The target is the exodeoxyribonuclease 7 small subunit from Burkholderiales.

Target sequence: MPKAPSPSSPPASEPGTPPLPANYEEAMRELEQLVVQLESGELPLEQLLAAYQRGAELLQFCNGRLEAVESQIKVLDEGMLKPWTPE

Starting minibinder: HLRREIRRRFGAEVAERLIAFHRNPTSDPAEVDFIRRQARPKLARFAAMFERGEVDRELLEFVLSVFRGLLRVYARRLERARRRRLGLSR

Computed backbone of the complex, before any changes:
Amino acid sequence: MPKAPSPSSPPASEPGTPPLPANYEEAMRELEQLVVQLESGELPLEQLLAAYQRGAELLQFCNGRLEAVESQIKVLDEGMLKPWTPE
Amino acid sequence: HLRREIRRRFGAEVAERLIAFHRNPTSDPAEVDFIRRQARPKLARFAAMFERGEVDRELLEFVLSVFRGLLRVYARRLERARRRRLGLSR
């Protein structure tokens, strides 16, 4: 008789990967630390691929935040220009 | 007048180094470290100031350009480390 709801004990919290940073500043700080660690040679081999993948993820996050601000600038400028086309 | 605003916001010494970095982003580690440490502007703060009319678009775009330059430097360092440490033969 299978006991499906057995909490088979991974009790470990979920496979909680580190969450994305809350903001650009935190992402940049983590990215810097990763780059320094990769350059120094202190990371164990088992962690190198994950560290590179995290670095790429942080770069994409930071680029996205910069693009969001650029889009915000454009919306505000277009709002000033667009609604008042001469009629 | 943008240079004047940068000097007012950051101080003359910091402003000149930020402007130099904006014009020609360097990979020199000492200068990159200075730019990161001395001018740690919070992107969200400048964006909010722009919405309130407290900074010009040109100043905000200058700050974005500095941040983008830093990202480009780190991206190059990450790729160099990738090629060296991960044994990729490209």
């Amino acid at each position: 008789m299978p006991k499906a709801p057995s909490p088979s004990s991974p009790p470990a919290s979920e496979p909680g990967t580190p969450p994305l940073p809350a903001n650009y500043e935190e992402a940049m700080r983590e990215l810097e630390q990763l780059v320094v660690q990769l350059e120094s040679g202190e990371l164990p081999l088992e962690q190198l691929l994950a560290a590179y993948q995290r670095g790429a993820e942080l770069l994409q996050f930071c680029n996205g935040r910069l693009e969001a601000v650029e889009s915000q600038i454009k919306v505000l400028d277009e709002g000033m220009l667009k609604p008042w086309t001469p009629e | 007048h943008l240079r004047r605003e940068i000097r007012r916001r950051f101080g003359a010494e910091v402003a000149e180094r930020l402007i130099a970095f904006h014009r020609n982003p360097t990979s020199d580690p000492a200068e990159v470290d200075f730019i990161r440490r001395q001018a740690r502007p919070k992107l969200a703060r400048f964006a909010a100031m722009f919405e309130r009319g407290e900074v010009d678009r040109e100043l905000l775009e200058f700050v974005l350009s500095v941040f983008r330059g830093l990202l480009r430097v780190y991206a190059r360092r990450l790729e160099r480390a990738r090629r060296r440490r991960l044994g990729l033969s490209r």

Every structure and binding outcome here is a computational prediction, and none has been measured.

Binder Glu79 grazes target Tyr52, and binder Arg82 rests against the same ring. Do p.Glu79Ala and p.Arg82Ala together, both in helix 4, make a better or a worse binder? Neither; predicted binding stays comparable, and the starting design remains the running best. Ala82 still touches the tyrosine, Ala79 makes no lasting contact, and binder Ala81 picks up target Glu39. Neither charge seems essential.

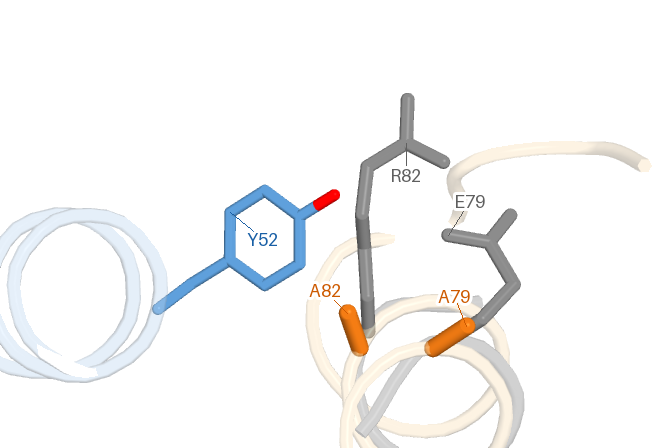
The p.Glu79Ala and p.Arg82Ala mutations beside target Tyr52, with old side chains gray, new ones orange and target residues blue. The close-ups each come from a single predicted structure, whose polar contacts are dashed; a bond that most other predictions lack is treated as absent in the text.

Binder Arg68, in helix 4, lies against target Leu66 and forms a salt bridge with target Glu70. Would binding suffer with p.Arg68Phe? Yes, predicted binding suffers badly, and no reliable pose emerges. Phenylalanine could cover a leucine, but it cannot pair with glutamate, which may explain the loss.

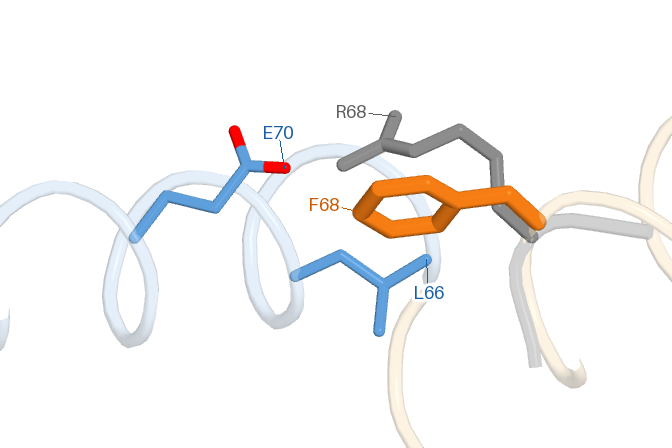
The p.Arg68Phe variant laid onto the earlier pose, with target Leu66 and Glu70.

Would one expect p.Arg68Tyr, which replaces the same salt-bridging arginine with a hydroxyl-bearing ring, to bind less well than the running best? Yes, much weaker binding is expected, again without a dependable pose. Both rings fail, suggesting that this spot needs arginine's charge or flexibility.

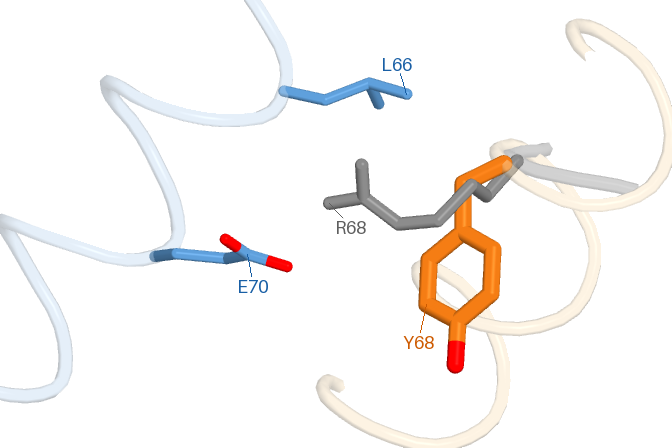
The p.Arg68Tyr variant laid onto the earlier pose, with target Leu66 and Glu70.

Further along helix 4, binder Tyr74 sits against target Met28, Leu31 and Glu32. Does p.Tyr74His make a better or a worse binder? A far worse one, by prediction, with an uncertain placement. The smaller, more polar histidine probably covers the methionine and leucine poorly.

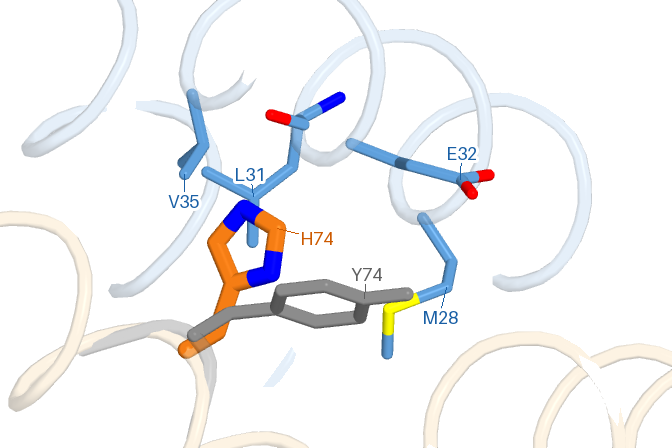
The p.Tyr74His variant on the earlier pose, with target Met28, Leu31, Glu32 and Val35.

In helix 3, binder Arg40 lies near the like-charged target Arg29, while binder Leu43 touches target Tyr24, Leu66 and Val69. If p.Arg40Ala and p.Leu43Pro were made together, would binding suffer? Yes, modelled binding weakens. The binder adopts a different pose, with Ala40 on target Ala56 and Pro43 on target Gln53. Proline may disturb the helix and remove a hydrophobic anchor, but this step cannot separate the two mutations.

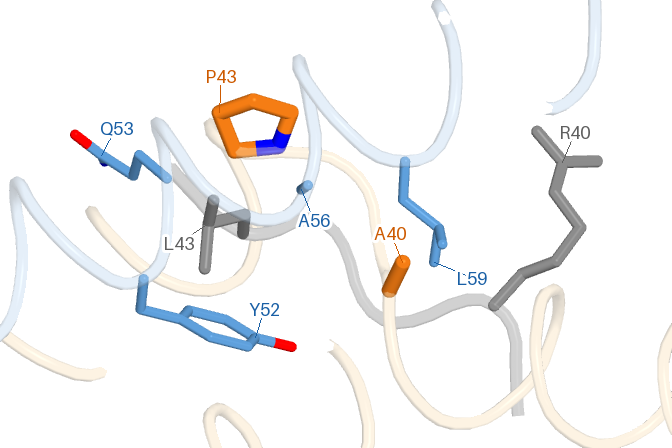
The p.Arg40Ala and p.Leu43Pro sites, with the old binder laid onto the new pose near target Tyr52, Gln53, Ala56 and Leu59.

Binder Arg77, in helix 4, touches target Val35 and pairs with the negative charge of target Glu39. Would one anticipate weaker binding from p.Arg77Tyr? Yes, far weaker binding is predicted, and the complex cannot be modelled with confidence. Losing the salt bridge is a plausible cause.

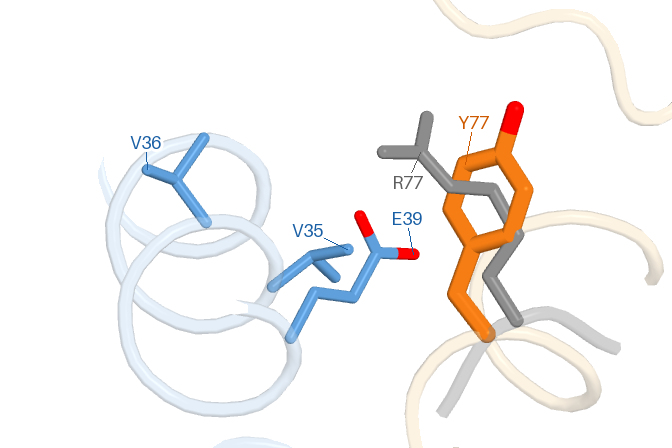
The p.Arg77Tyr mutation with target Val35, Val36 and Glu39.

Next door, binder Leu78 nestles against target Val35, Tyr52 and Gly55. Is the binder better or worse with p.Leu78Lys? It is predicted to be much worse, with no trustworthy pose. Burying a charge in this largely nonpolar patch is probably costly.

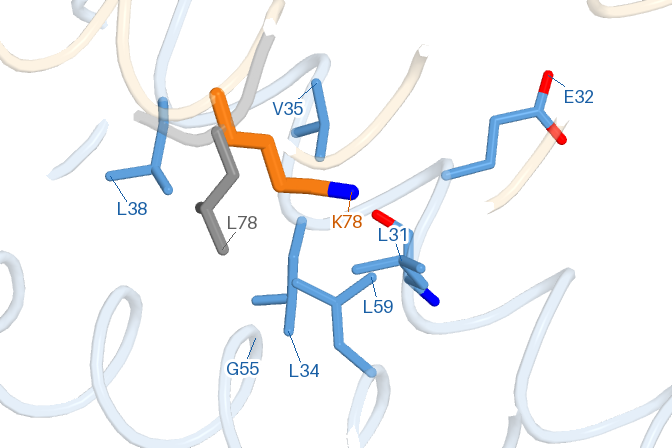
The p.Leu78Lys variant on the earlier pose, with target residues including Val35, Leu38 and Gly55.

Near the end of helix 4, binder Leu86 leans on target Leu48. Would p.Leu86Ala hurt binding? Yes, computed binding falls sharply, and the binder's position becomes uncertain. In this design, that end of the helix may depend on the leucine for its hydrophobic grip.

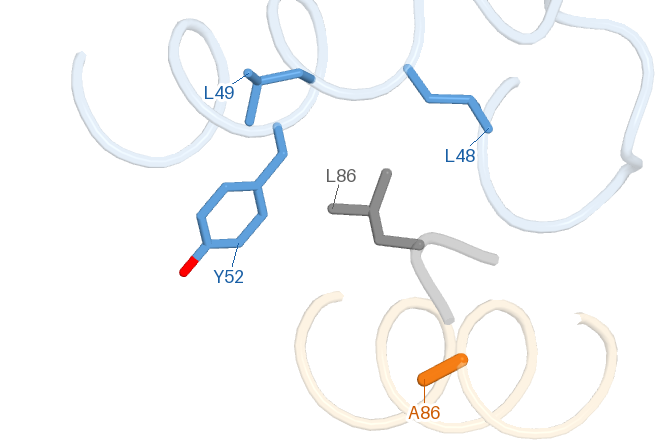
The p.Leu86Ala variant on the earlier pose, with target Leu48, Leu49 and Tyr52.

Its neighbor, binder Arg85, hydrogen-bonds to the backbone of target Leu38 and touches target Gly41 and Leu48. Should we expect p.Arg85Gln to bind less well than the running best? Yes, a large loss is expected, and no convincing pose appears. Glutamine can donate hydrogen bonds too, but may be too short to reach that backbone.

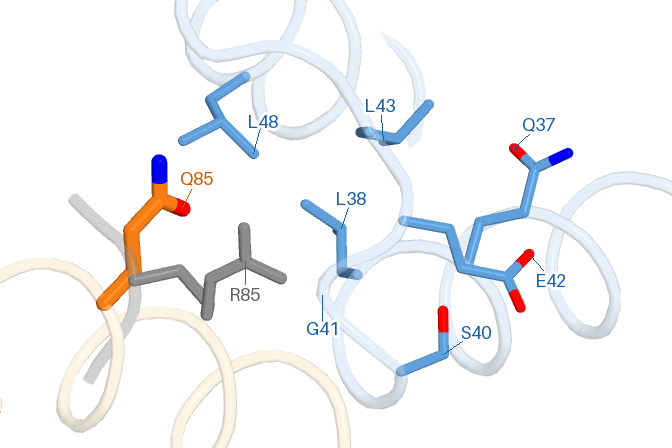
The p.Arg85Gln variant on the earlier pose, with target residues including Leu38, Gly41 and Leu48.

One turn back, binder Ala81 sits against target Leu38. Does p.Ala81Leu give a better or a worse binder? A far worse one in the prediction, which finds no secure placement. The helices may approach too closely here to admit a leucine.

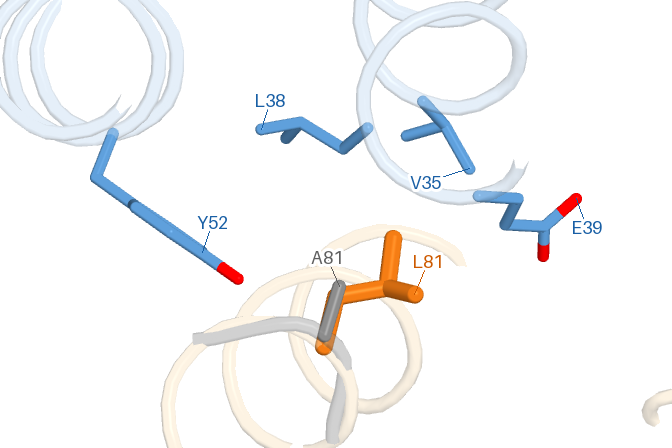
The p.Ala81Leu mutation with target Val35, Leu38, Glu39 and Tyr52.

Binder Arg82 has target Tyr52 as its packing partner. If p.Arg82Phe were made, would binding suffer? No, predicted binding improves, and this variant becomes the running best. Phe82 keeps the tyrosine and also reaches target Leu48 and Leu49, a hydrophobic patch that likely suits a ring better than a charge. Meanwhile, binder Ala81 gains target Glu39, and binder Leu86 eases off target Leu48.

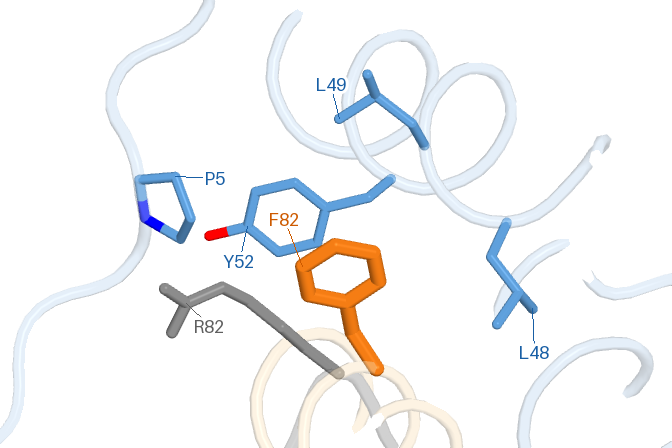
The p.Arg82Phe mutation with target Pro5, Leu48, Leu49 and Tyr52.

With Phe82 carried forward, binder Leu78 touches target Val35, Leu38, Tyr52 and Gly55. Would one anticipate weaker binding from p.Leu78Met? No, comparable binding is predicted, and Leu78 stays. Methionine keeps those partners except the valine, and binder Leu86 regains target Leu48. Set beside the lysine result, this suggests that nonpolar character matters more here than exact shape.

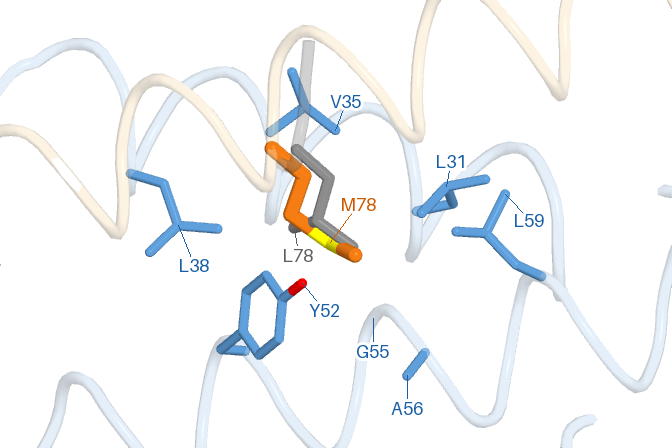
The p.Leu78Met mutation with target residues including Val35, Leu38, Tyr52 and Gly55.

In helix 3, binder Ala47 rests on target Val69. Does p.Ala47Glu make the binder better or worse? Neither; modelled binding is similar, so the mutation is left behind. Glu47 touches the same valine, perhaps with its charged tip turned toward water.

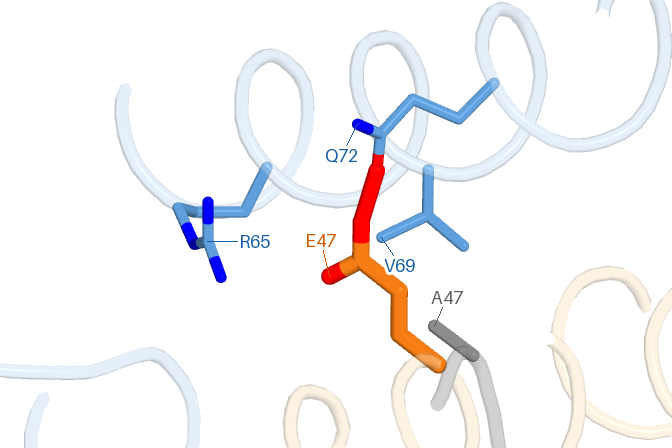
The p.Ala47Glu mutation with target Arg65, Val69 and Gln72.

Binder Phe67, in helix 4, presses against target Tyr24 and Leu66. Would binding suffer with p.Phe67Asn? No, it is predicted to improve, and Asn67 joins the running best. Asparagine keeps both contacts and hydrogen-bonds to the tyrosine, which may explain the gain. Nearby, binder Arg36 and Leu64 pick up target Met28 and Leu66, respectively. Binder Leu43 loses target Arg65, and binder Arg40 comes close to target Arg29.

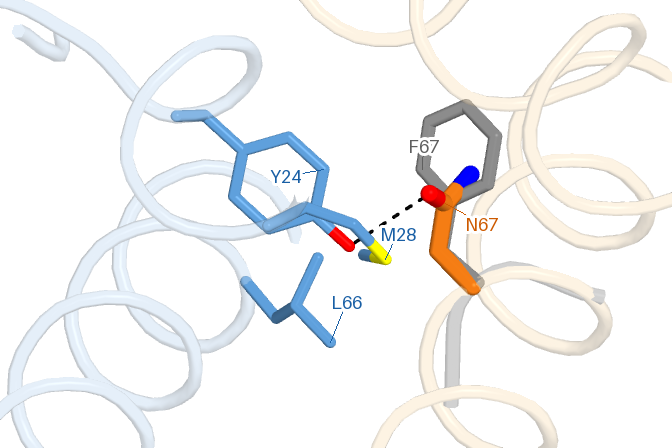
The p.Phe67Asn mutation with target Tyr24, Met28 and Leu66.

Binder Phe82 spans target Leu48, Leu49 and Tyr52. Would one expect p.Phe82Leu to bind less well than the running best? No, similar binding is expected, and Phe82 is retained. Leucine gives up only target Leu49, while binder Arg68 regains target Leu66. A sizeable hydrophobic side chain seems sufficient, aromatic or not.

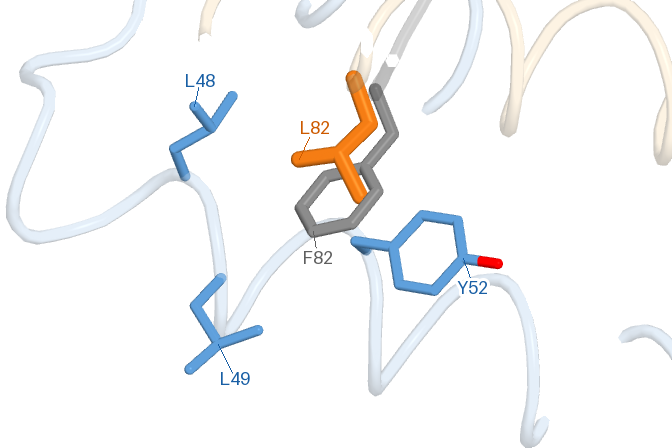
The p.Phe82Leu mutation with target Leu48, Leu49 and Tyr52.

In the running best, binder Leu86 only brushes target Leu48. Does p.Leu86Ala make this version a better or a worse binder? Neither; predicted binding holds steady, and Leu86 stays. Alanine also just skims that leucine. Binder Arg40 and Arg68 gain target Tyr24 and Leu66, respectively, and binder Glu79 loses target Tyr52. The same mutation is very costly in the starting design, so Phe82 may now supply the grip, although Asn67 also distinguishes the two backgrounds.

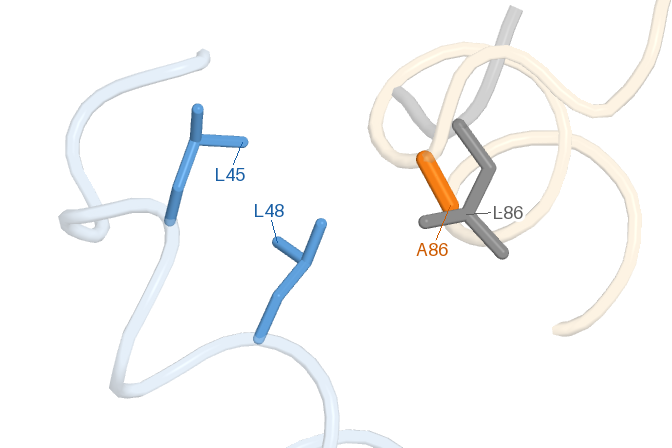
The p.Leu86Ala mutation with target Leu45 and Leu48.

Binder Arg40 now touches target Glu25 and remains near target Arg29, while binder Asp56, in a loop, has no stable target contact. If p.Arg40Ala and p.Asp56Ser were made together, would binding suffer? No, predicted binding improves greatly, and both are kept. Ala40 settles against target Tyr24 and Met28, while Ser56 still has no steady partner. Binder Asp33, Pro41 and Arg68 gain packing against target Glu32, Glu25 and Leu66, respectively.

Removing the repulsion between arginines may let helix 3 sit closer, but neither mutation is tested alone, so the credit belongs to the pair. The result also hints that proline is the trouble in the earlier step containing Ala40.

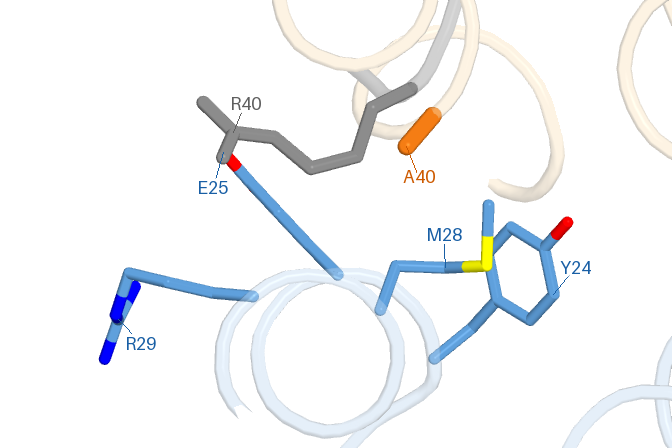
The p.Arg40Ala mutation with target Tyr24, Glu25, Met28 and Arg29.

The best design overall carries p.Arg40Ala, p.Asp56Ser, p.Phe67Asn and p.Arg82Phe. It is predicted to bind far better than the start, with a confidently modelled interface.

Its sequence: HLRREIRRRFGAEVAERLIAFHRNPTSDPAEVDFIRRQAAPKLARFAAMFERGEVSRELLEFVLSVNRGLLRVYARRLERAFRRRLGLSR

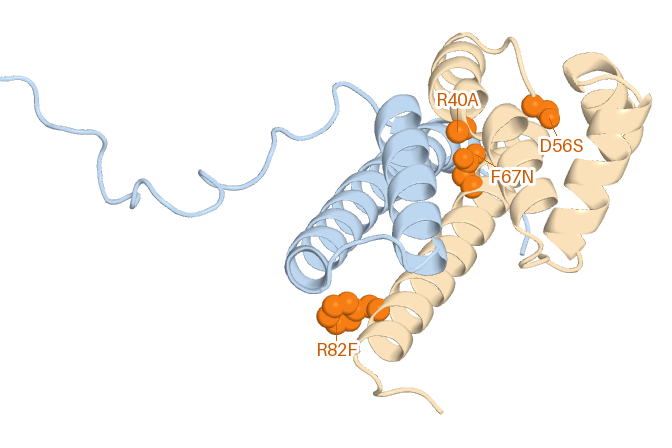
The whole final complex, with the target pale blue, the binder pale orange and side chains that differ from the start as orange spheres.

Against this target, the predictions favor a binder whose helix 4 lays a hydrophobic face along the target's helices. That means tyrosine at binder position 74, leucine or methionine at 78, a small alanine at 81, and phenylalanine or leucine at 82. They also favor specific polar partners: binder Arg68 and Arg77 for target Glu70 and Glu39, binder Arg85 for the target backbone, and binder Asn67 for target Tyr24. In helix 3, they favor keeping Leu43 and placing alanine at 40, supported in combination with serine at loop position 56. Position 47 accepts alanine or glutamate.

The predictions disfavor aromatic rings in place of the salt-bridging arginines, histidine at binder position 74, lysine at 78, bulk at 81, glutamine at 85 and, probably, proline at 43. They tolerate trimming binder Leu86 only in the design that already carries Phe82 and Asn67, which suggests keeping a substantial hydrophobic side chain against target Leu48.